# Recognition of a HicB antitoxin by a helical minibinder

An arginine, the last residue of the target chain, lay amid aromatic and aliphatic side chains at the binding site. The target was a type II toxin-antitoxin system HicB family antitoxin from Tautonia sociabilis, possibly a single domain of it, and the binder had 87 residues. All structures and outcomes here were computed, and experiments might show otherwise.

Target sequence: MSGAAELYWNERRVAFVEDVSCEDFPWAAGRLTAFSATSELREALEWLARMAEADELEDPPFDVTLLEGWRLQSADGREREVSPPLIDFEANTAKWR

Starting binder: NSFFSEEEFKLWEKEFSWLEDMIEEVKKNPKSSEKLEYLRNWLRKNGPNAVIAFVEYLAEKEERAGKKKLSQYEILKKAKEILKLLN

Folding the sequences together gives this model.
């Protein structure tokens, strides 16, 4: 379980993250399990995934502070601030920087 | 800064400093078709996600120089401005 981590939004654990890798610089990537988020936070993440691939930016239907406060806690307890994750909800994978 | 170690920032600089220079050149001379076409090809290969990563690098560089940290929404907005420049 050497690559296992925990993804947080502020003080809330959103998912466990397995198989963390950095094969596609500058992106880190991993597989999410036990994903748990409010409907509003999930809506923000779905919007973000669409906007990351879009040519133009839509007005967000949520408070943009939902995009701040993302952290990754490694298995050894070290934390780092990360970008809000780009999640593929079909594959249960995420990438971030 | 909590996003990058010094080693990580050096890798980002190596990957993105050429892009920074070329975008500045296109801004100064928007009729430079050769450089603009090169950037459009880069965008086709790497996708709009790569522009977001580039703006994250710029934000990190400015923060290291003592400037205010950009929010994630501001980073997205700047990335889309660059996409408009290249389209």
């Amino acid at each position: 379980m050497s690559g296992a981590a925990e993804l947080y939004w502020n003080e809330r654990r959103v998912a466990f993250v397995e198989d963390v890798s950095c094969e596609d610089f500058p992106w880190a990537a991993g597989r999410l399990t036990a994903f748990s988020a409010t409907s509003e936070l999930r809506e923000a993440l779905e919007w973000l995934a669409r906007m990351a691939e879009a040519d133009e930016l839509e007005d967000p239907p949520f408070d943009v502070t939902l995009l701040e406060g993302w952290r990754l806690q490694s298995a050894d307890g070290r934390e780092r601030e990360v970008s809000p994750p780009l999640i593929d909800f079909e594959a249960n994978t995420a990438k971030w920087r | 800064n909590s996003f990058f170690s010094e080693e990580e920032f050096k890798l980002w600089e190596k990957e993105f400093s050429w892009l920074e220079d070329m975008i500045e050149e296109v801004k100064k001379n928007p009729k430079s078709s050769e450089k603009l076409e090169y950037l459009r090809n880069w965008l086709r290969k790497n996708g709009p996600n790569a522009v977001i990563a580039f703006v994250e690098y710029l934000a990190e560089k400015e923060e290291r120089a003592g400037k205010k940290k950009l929010s994630q929404y501001e980073i997205l907005k700047k990335a889309k401005e660059i996409l408009k420049l290249l389209n």

At the outset, Glu56 in the binder's third helix formed a salt bridge with that arginine, Arg97. The binder's first helix covered target Phe25 and Pro26, its N-terminal loop ran beside target Arg80 and Glu81, and its fourth helix rested on target Trp47, Leu57 and their neighbours. Each trial altered the best design so far, called the template, and only changes that improved on it were carried forward.

## The fourth helix and the terminal arginine

The predicted interaction with the target suffered in the Y73I variant. Binder Tyr73 had touched target Trp47, Leu57, Pro60 and Val64. Isoleucine kept Trp47 and Val64 and reached Leu67, but lost the other two, suggesting that a short, β-branched side chain covered this patch less well.

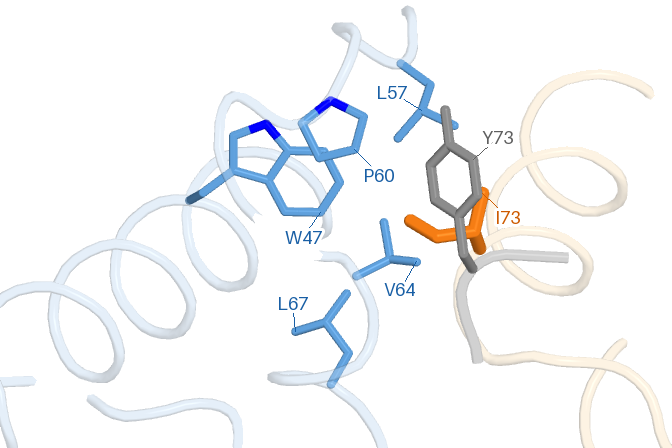
Y73I is shown with the old side chain gray, the new one orange, and target Trp47, Leu57, Pro60, Val64 and Leu67 blue. Dashes in these pictures mark polar contacts in a single prediction; some don't hold up in repeat predictions, and the text doesn't count them.

With S2T+E8L+E56R on the binder, computed affinity decreased sharply. In the template, Ser2 had hydrogen-bonded to target Glu81, while Glu8 and Glu56 had paired with target Arg80 and Arg97. The variant could not be placed reliably on the target. Removing both acids was a plausible cause, although the changes were not separated.

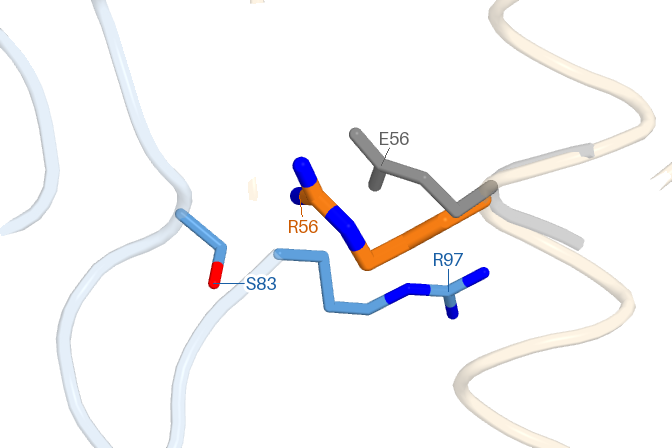
E56R is shown beside target Ser83 and Arg97.

For the E56K variant, binding was expected to be far weaker than the template's. This change alone replaced the acidic partner of target Arg97 with a positive charge, and again no dependable binding geometry emerged. Charge reversal here might therefore have sufficed to explain the preceding trial too.

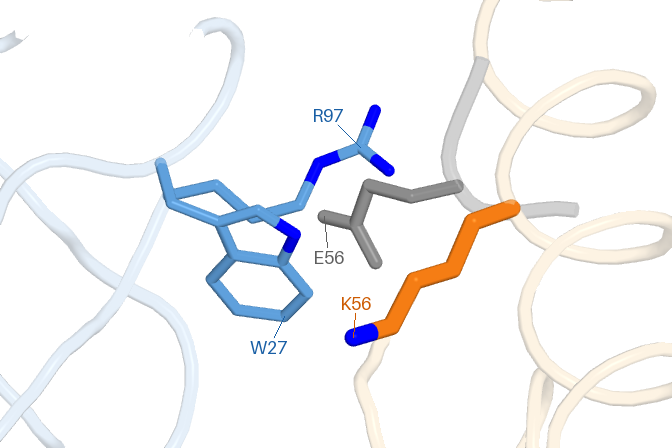
E56K is shown with target Trp27 and Arg97.

The Q72Y mutant was predicted to bind more avidly, and it became the template. Binder Gln72 had lain against target Leu67, Glu68, Ser83 and Pro84. Tyrosine preserved the backbone hydrogen bond to Glu68 and the Pro84 contact, while binder Asn49 lost a hydrogen bond to target Glu53. Aromatic rings often sit well against proline, but the contacts alone did not explain the gain.

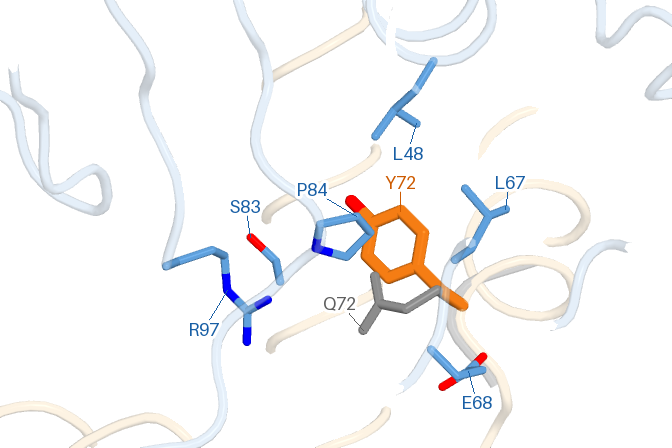
Q72Y is shown among target Leu67, Glu68, Ser83, Pro84 and Arg97.

## Around target Trp27 and Leu57

Modelled affinity improved after F3R+N49D, and both changes entered the template. Binder Asp49 kept the asparagine's contacts with target Trp27 and Ala52, adding a hydrogen bond to Trp27, contact with Leu86 and a salt bridge to Arg97. Binder Arg3 gave up the phenylalanine's contact with target Val82 and bonded to the Arg97 backbone, though it approached the like charge of Arg80. A second acid beside Arg97 offered a likely explanation, but this trial could not apportion credit.

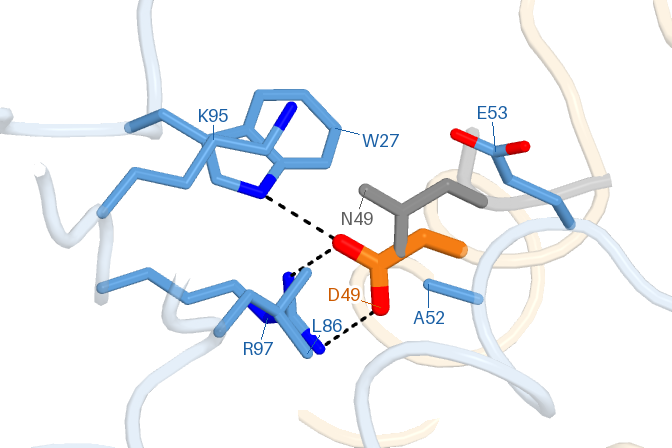
N49D is shown with target Trp27, Ala52, Leu86, Lys95 and Arg97.

Given L11W+D49L+A53S, predicted binding dropped steeply. Binder Leu49 still touched target Trp27 and Leu86 but lacked the aspartate's hydrogen bonds and salt bridge. Binder Ser53 bonded to Trp27 where alanine had touched Arg97, and Trp11 stayed on target Phe25. The missing carboxylate probably contributed, with the serine's new bond unable to compensate.

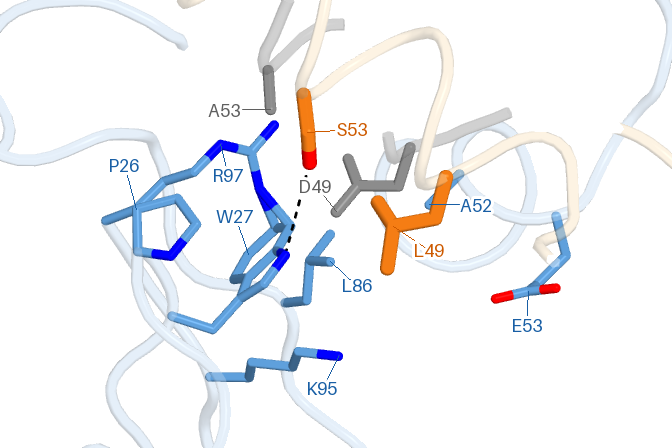
D49L and A53S are shown near target Pro26, Trp27, Leu86 and Arg97.

The modelled interaction suffered greatly in the A79L variant. Binder Ala79 had only grazed target Leu57, and leucine found no lasting partner. Contacts shifted elsewhere, with binder Trp12 leaving target Arg97 and binder Glu15 leaving target Phe25. The added bulk may have disturbed the packing of the binder's own helices.

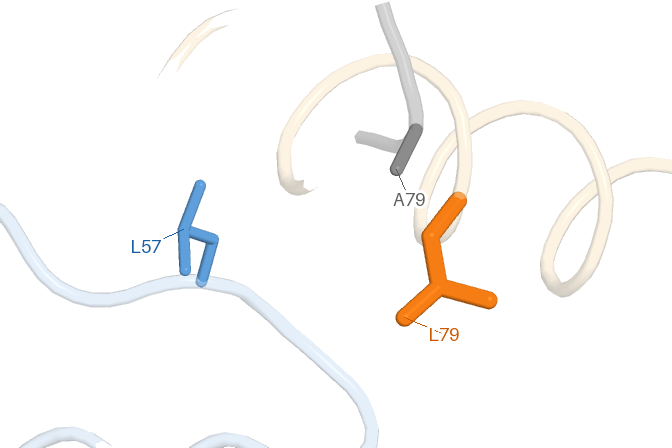
A79L is shown beside target Leu57.

With A50P+A53I, computed affinity fell far below the template's. Binder Pro50 lost the alanine's glancing contact with target Trp27, whereas Ile53 reached target Pro26 and Trp27 as well as Arg97. Binder Trp12 and Phe16 lost contacts with target Arg97 and Pro26, respectively. Backbone strain from proline or crowding by isoleucine could have outweighed the added packing.

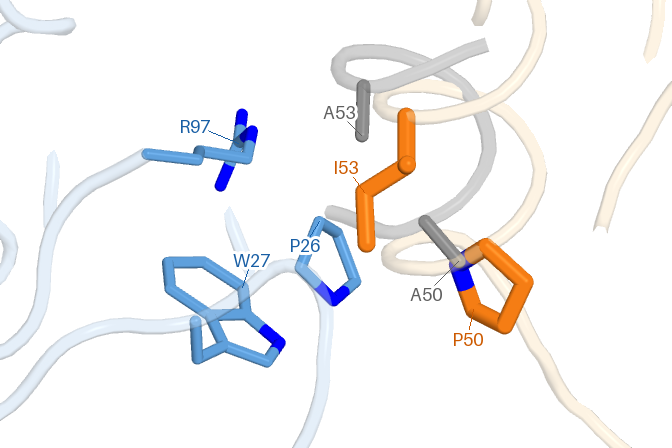
A50P and A53I are shown with target Pro26, Trp27 and Arg97.

## Target Phe25 and the surface around Ala52

For F4M+L11Y+I52W, binding was expected to be weaker than the template's. Binder Trp52 exchanged the isoleucine's contact with target Leu57 for Leu48, Ala52 and Leu86. Tyr11 remained on target Phe25, Met4 lost the phenylalanine's faint contact with target Arg80, and binder Arg3 lost its bond to the Arg97 backbone. The indole may have been too large, but its effect was not isolated.

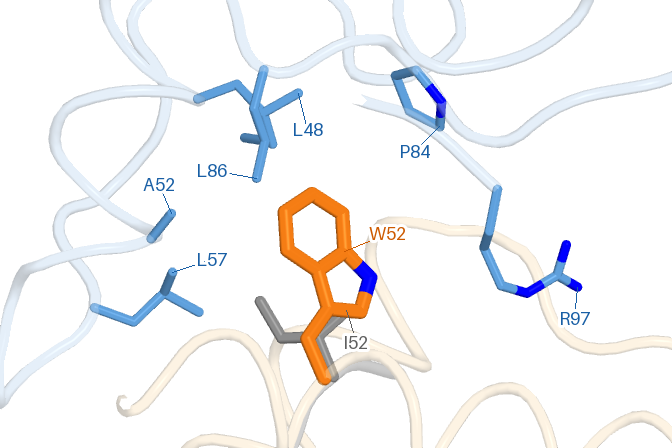
I52W is shown among target Leu48, Ala52, Leu57 and Leu86.

The L11S+A53P+Y72G mutant was predicted to bind less avidly. In this template, Tyr72 touched target Leu67 and Pro84 and hydrogen-bonded to Arg97; glycine retained only the backbone bond to Glu68. Binder Ser11 still met target Phe25, and Pro53 spread onto target Pro26 and Trp27, while Asp49 lost its bond to Trp27. Besides the loss of the ring, placing glycine and proline in helices may have been costly.

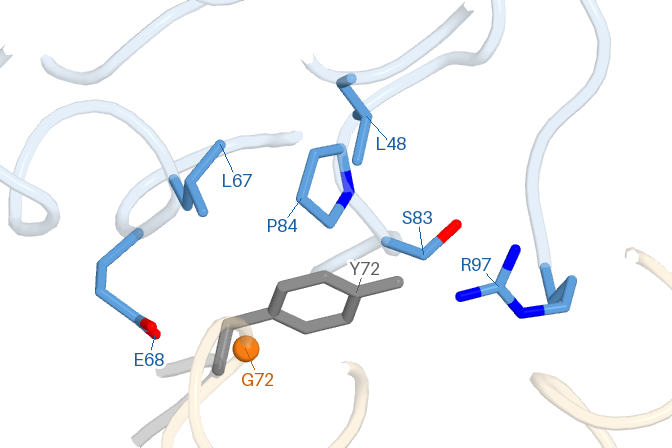
Y72G is shown with target Leu67, Glu68, Pro84 and Arg97.

Computed affinity was essentially unchanged after L11M+P48A, so the template stood. Binder Met11 touched target Phe25 as leucine had. Binder Ala48 traded the proline's packing against target Ala52 and Glu53 for a main-chain hydrogen bond with Ala52, possibly an even exchange.

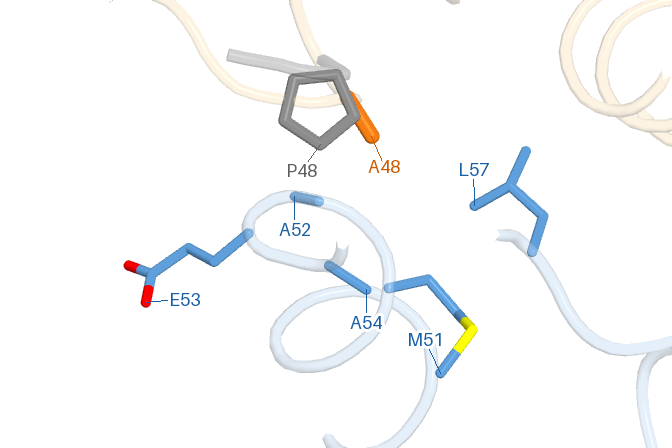
P48A is shown beside target Met51, Ala52, Glu53 and Ala54.

Given E15M+Y73L, predicted binding stayed about level, and neither change was kept. Binder Met15 preserved the glutamate's contact with target Phe25, and Leu73 preserved the tyrosine's contacts with target Pro60 and Val64. An aromatic ring thus seemed dispensable here. Leucine reached Pro60 where isoleucine had not, although the two were tried in different templates.

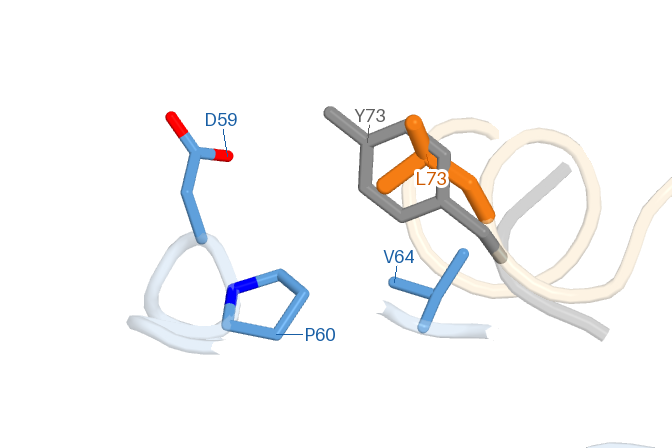
Y73L is shown with target Asp59, Pro60 and Val64.

## The polar network at target Arg97

The predicted interaction suffered in the D49G variant. Glycine merely brushed target Trp27 and Ala52, forfeiting the aspartate's hydrogen bonds, Leu86 contact and Arg97 salt bridge. Some nonpolar contacts formed elsewhere, but others broke. As a single change, this gave the clearest evidence that binder Asp49 mattered in its own right.

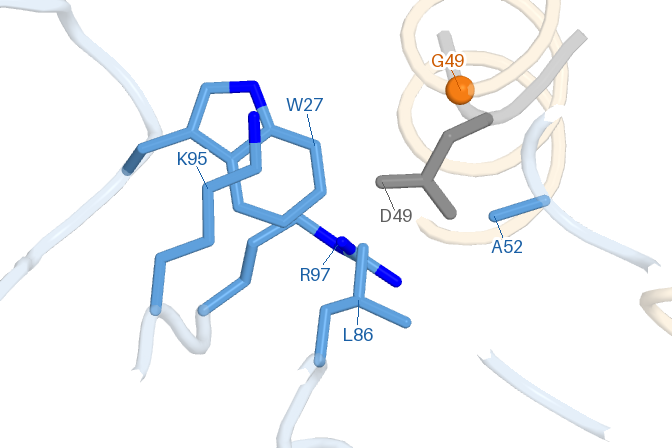
D49G is shown with target Trp27, Ala52, Leu86, Lys95 and Arg97.

With F4Y+D49S+Y72L on the binder, modelled affinity decreased greatly. Binder Ser49 hydrogen-bonded to target Lys95 but lost Trp27 and Arg97, and Leu72 retained only target Leu67. Binder Tyr4 gained packing and a hydrogen bond at Arg97, as Arg3 lost its own bond there. Depriving the arginine of both the aspartate and the Tyr72 hydroxyl probably outweighed the new contacts.

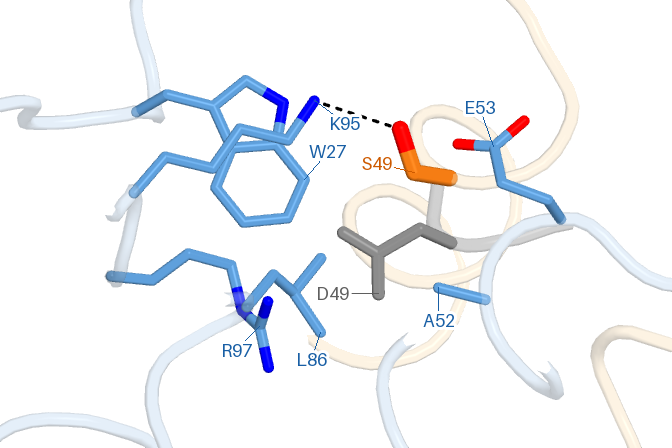
D49S is shown near target Trp27, Ala52, Lys95 and Arg97.

For R3K+L11R+E56D, binding was expected to be weaker than the template's. Binder Asp56 kept the salt bridge to target Arg97 without the longer glutamate's packing. Binder Lys3 brought its positive charge near Arg97, Arg11 stayed on target Phe25, and Asp49 lost its bond to target Trp27. Either the shorter acid or the repulsion could have contributed.

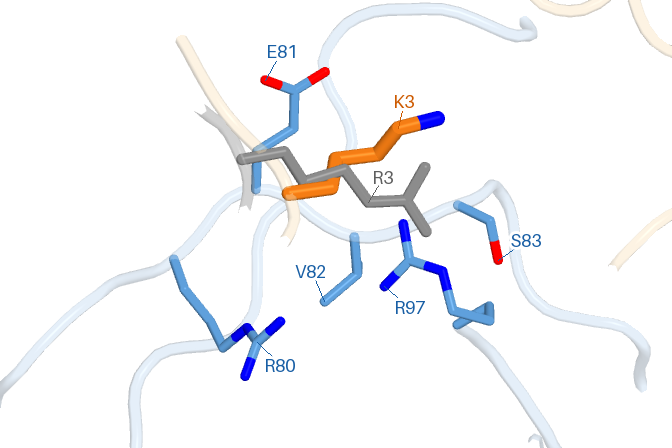
R3K is shown beside target Arg80, Glu81, Val82 and Arg97.

## The nonpolar surface at target Met51 and Leu57

The W12F+P48A+I52F mutant was predicted to bind more avidly, and it became the template. Binder Phe52 kept the isoleucine's contact with target Leu57 and added Met51 and Ala52. Binder Ala48 left target Glu53 but made a main-chain bond with Ala52, while Phe12 held target Phe25 and Pro26 and released Arg97. Asp49 also gained a salt bridge to target Lys95. Fuller coverage by Phe52 was a plausible reason, though no variant tested it alone.

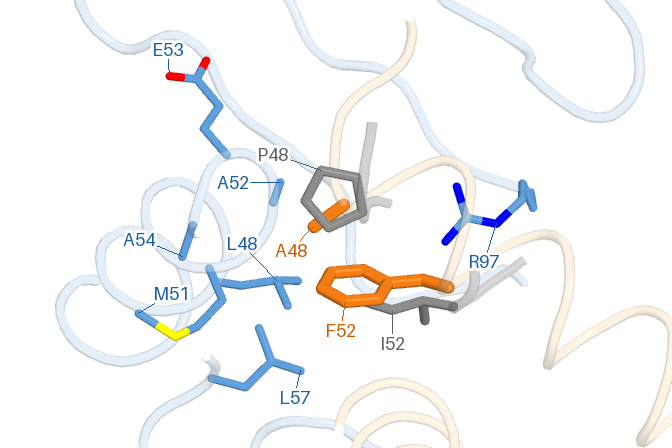
P48A and I52F are shown with target Met51, Ala52, Glu53 and Leu57.

Computed affinity was much reduced after A79D. Aspartate lost the alanine's marginal contact with target Leu57, and the binder shifted, bringing its Asp49 near the like charge of target Asp24. Since leucine had also fared badly, position 79 appeared to need a small side chain, perhaps for the binder's own fold.

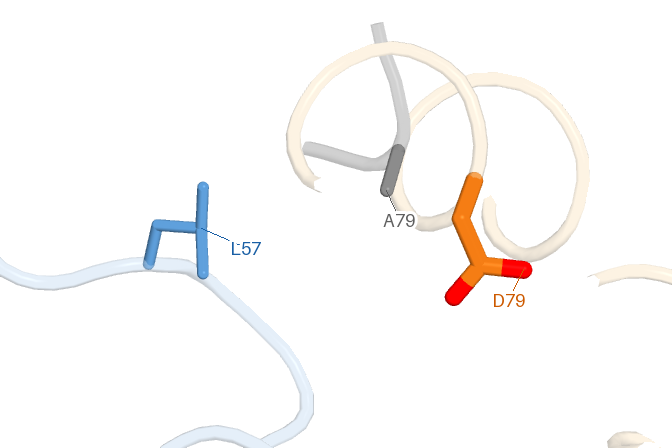
A79D is shown beside target Leu57.

Given F52V+L76I, predicted binding dropped. Binder Val52 scarcely reached target Leu57 and Arg97, vacating the surface that phenylalanine had covered. Binder Ile76 lost the leucine's contact with target Trp47 and only skimmed Leu57 and Leu67. Both β-branched replacements seemed to lack reach, and their effects could not be separated.

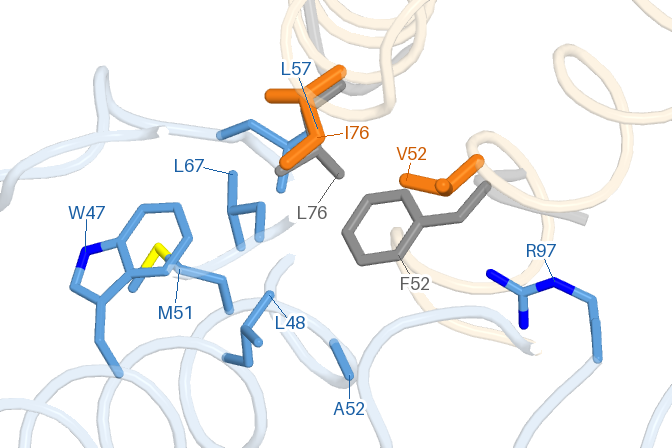
F52V and L76I are shown among target Trp47, Met51, Ala52, Leu57 and Leu67.

## The interface as a whole

The best design carried F3R+W12F+P48A+N49D+I52F+Q72Y. It was predicted to bind far better than the starting binder, and its interface was modelled with confidence.

Final binder: NSRFSEEEFKLFEKEFSWLEDMIEEVKKNPKSSEKLEYLRNWLRKNGADAVFAFVEYLAEKEERAGKKKLSYYEILKKAKEILKLLN

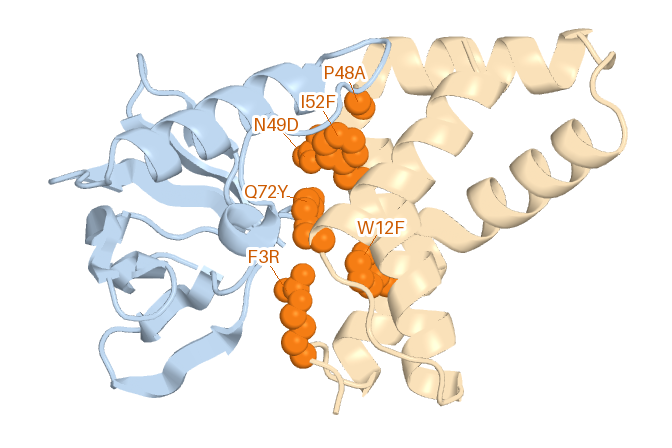
The whole final complex is shown with the target pale blue, the binder pale orange, and side chains that differ from the start as orange spheres.

Above all, the predictions favored acids around target Arg97. Binder Glu56 supplied a salt bridge and packing, while Asp49 linked target Arg97, Lys95 and Trp27. Tyrosine at binder position 72 added a hydrogen bond to the arginine and rested against target Pro84.

Around this polar centre, they favored well-fitted nonpolar side chains: phenylalanine at binder position 52 against target Met51, Ala52 and Leu57, tyrosine or leucine at 73 against target Pro60 and Val64, and leucine at 76 against target Trp47. Binder Phe12 and Leu11 covered target Phe25, although every residue tried at 11 kept that contact. Support for binder Arg3, Phe12, Ala48, Phe52 and Leu76 came only from combined changes.

The predictions disfavored a positive charge at binder position 56, loss of the acid at 49, isoleucine at 73, and larger residues in place of Ala79, despite its minimal contact with the target. Less certainly, they also argued against removing the ring at 72 or replacing the binder's small alanines at 50 and 53.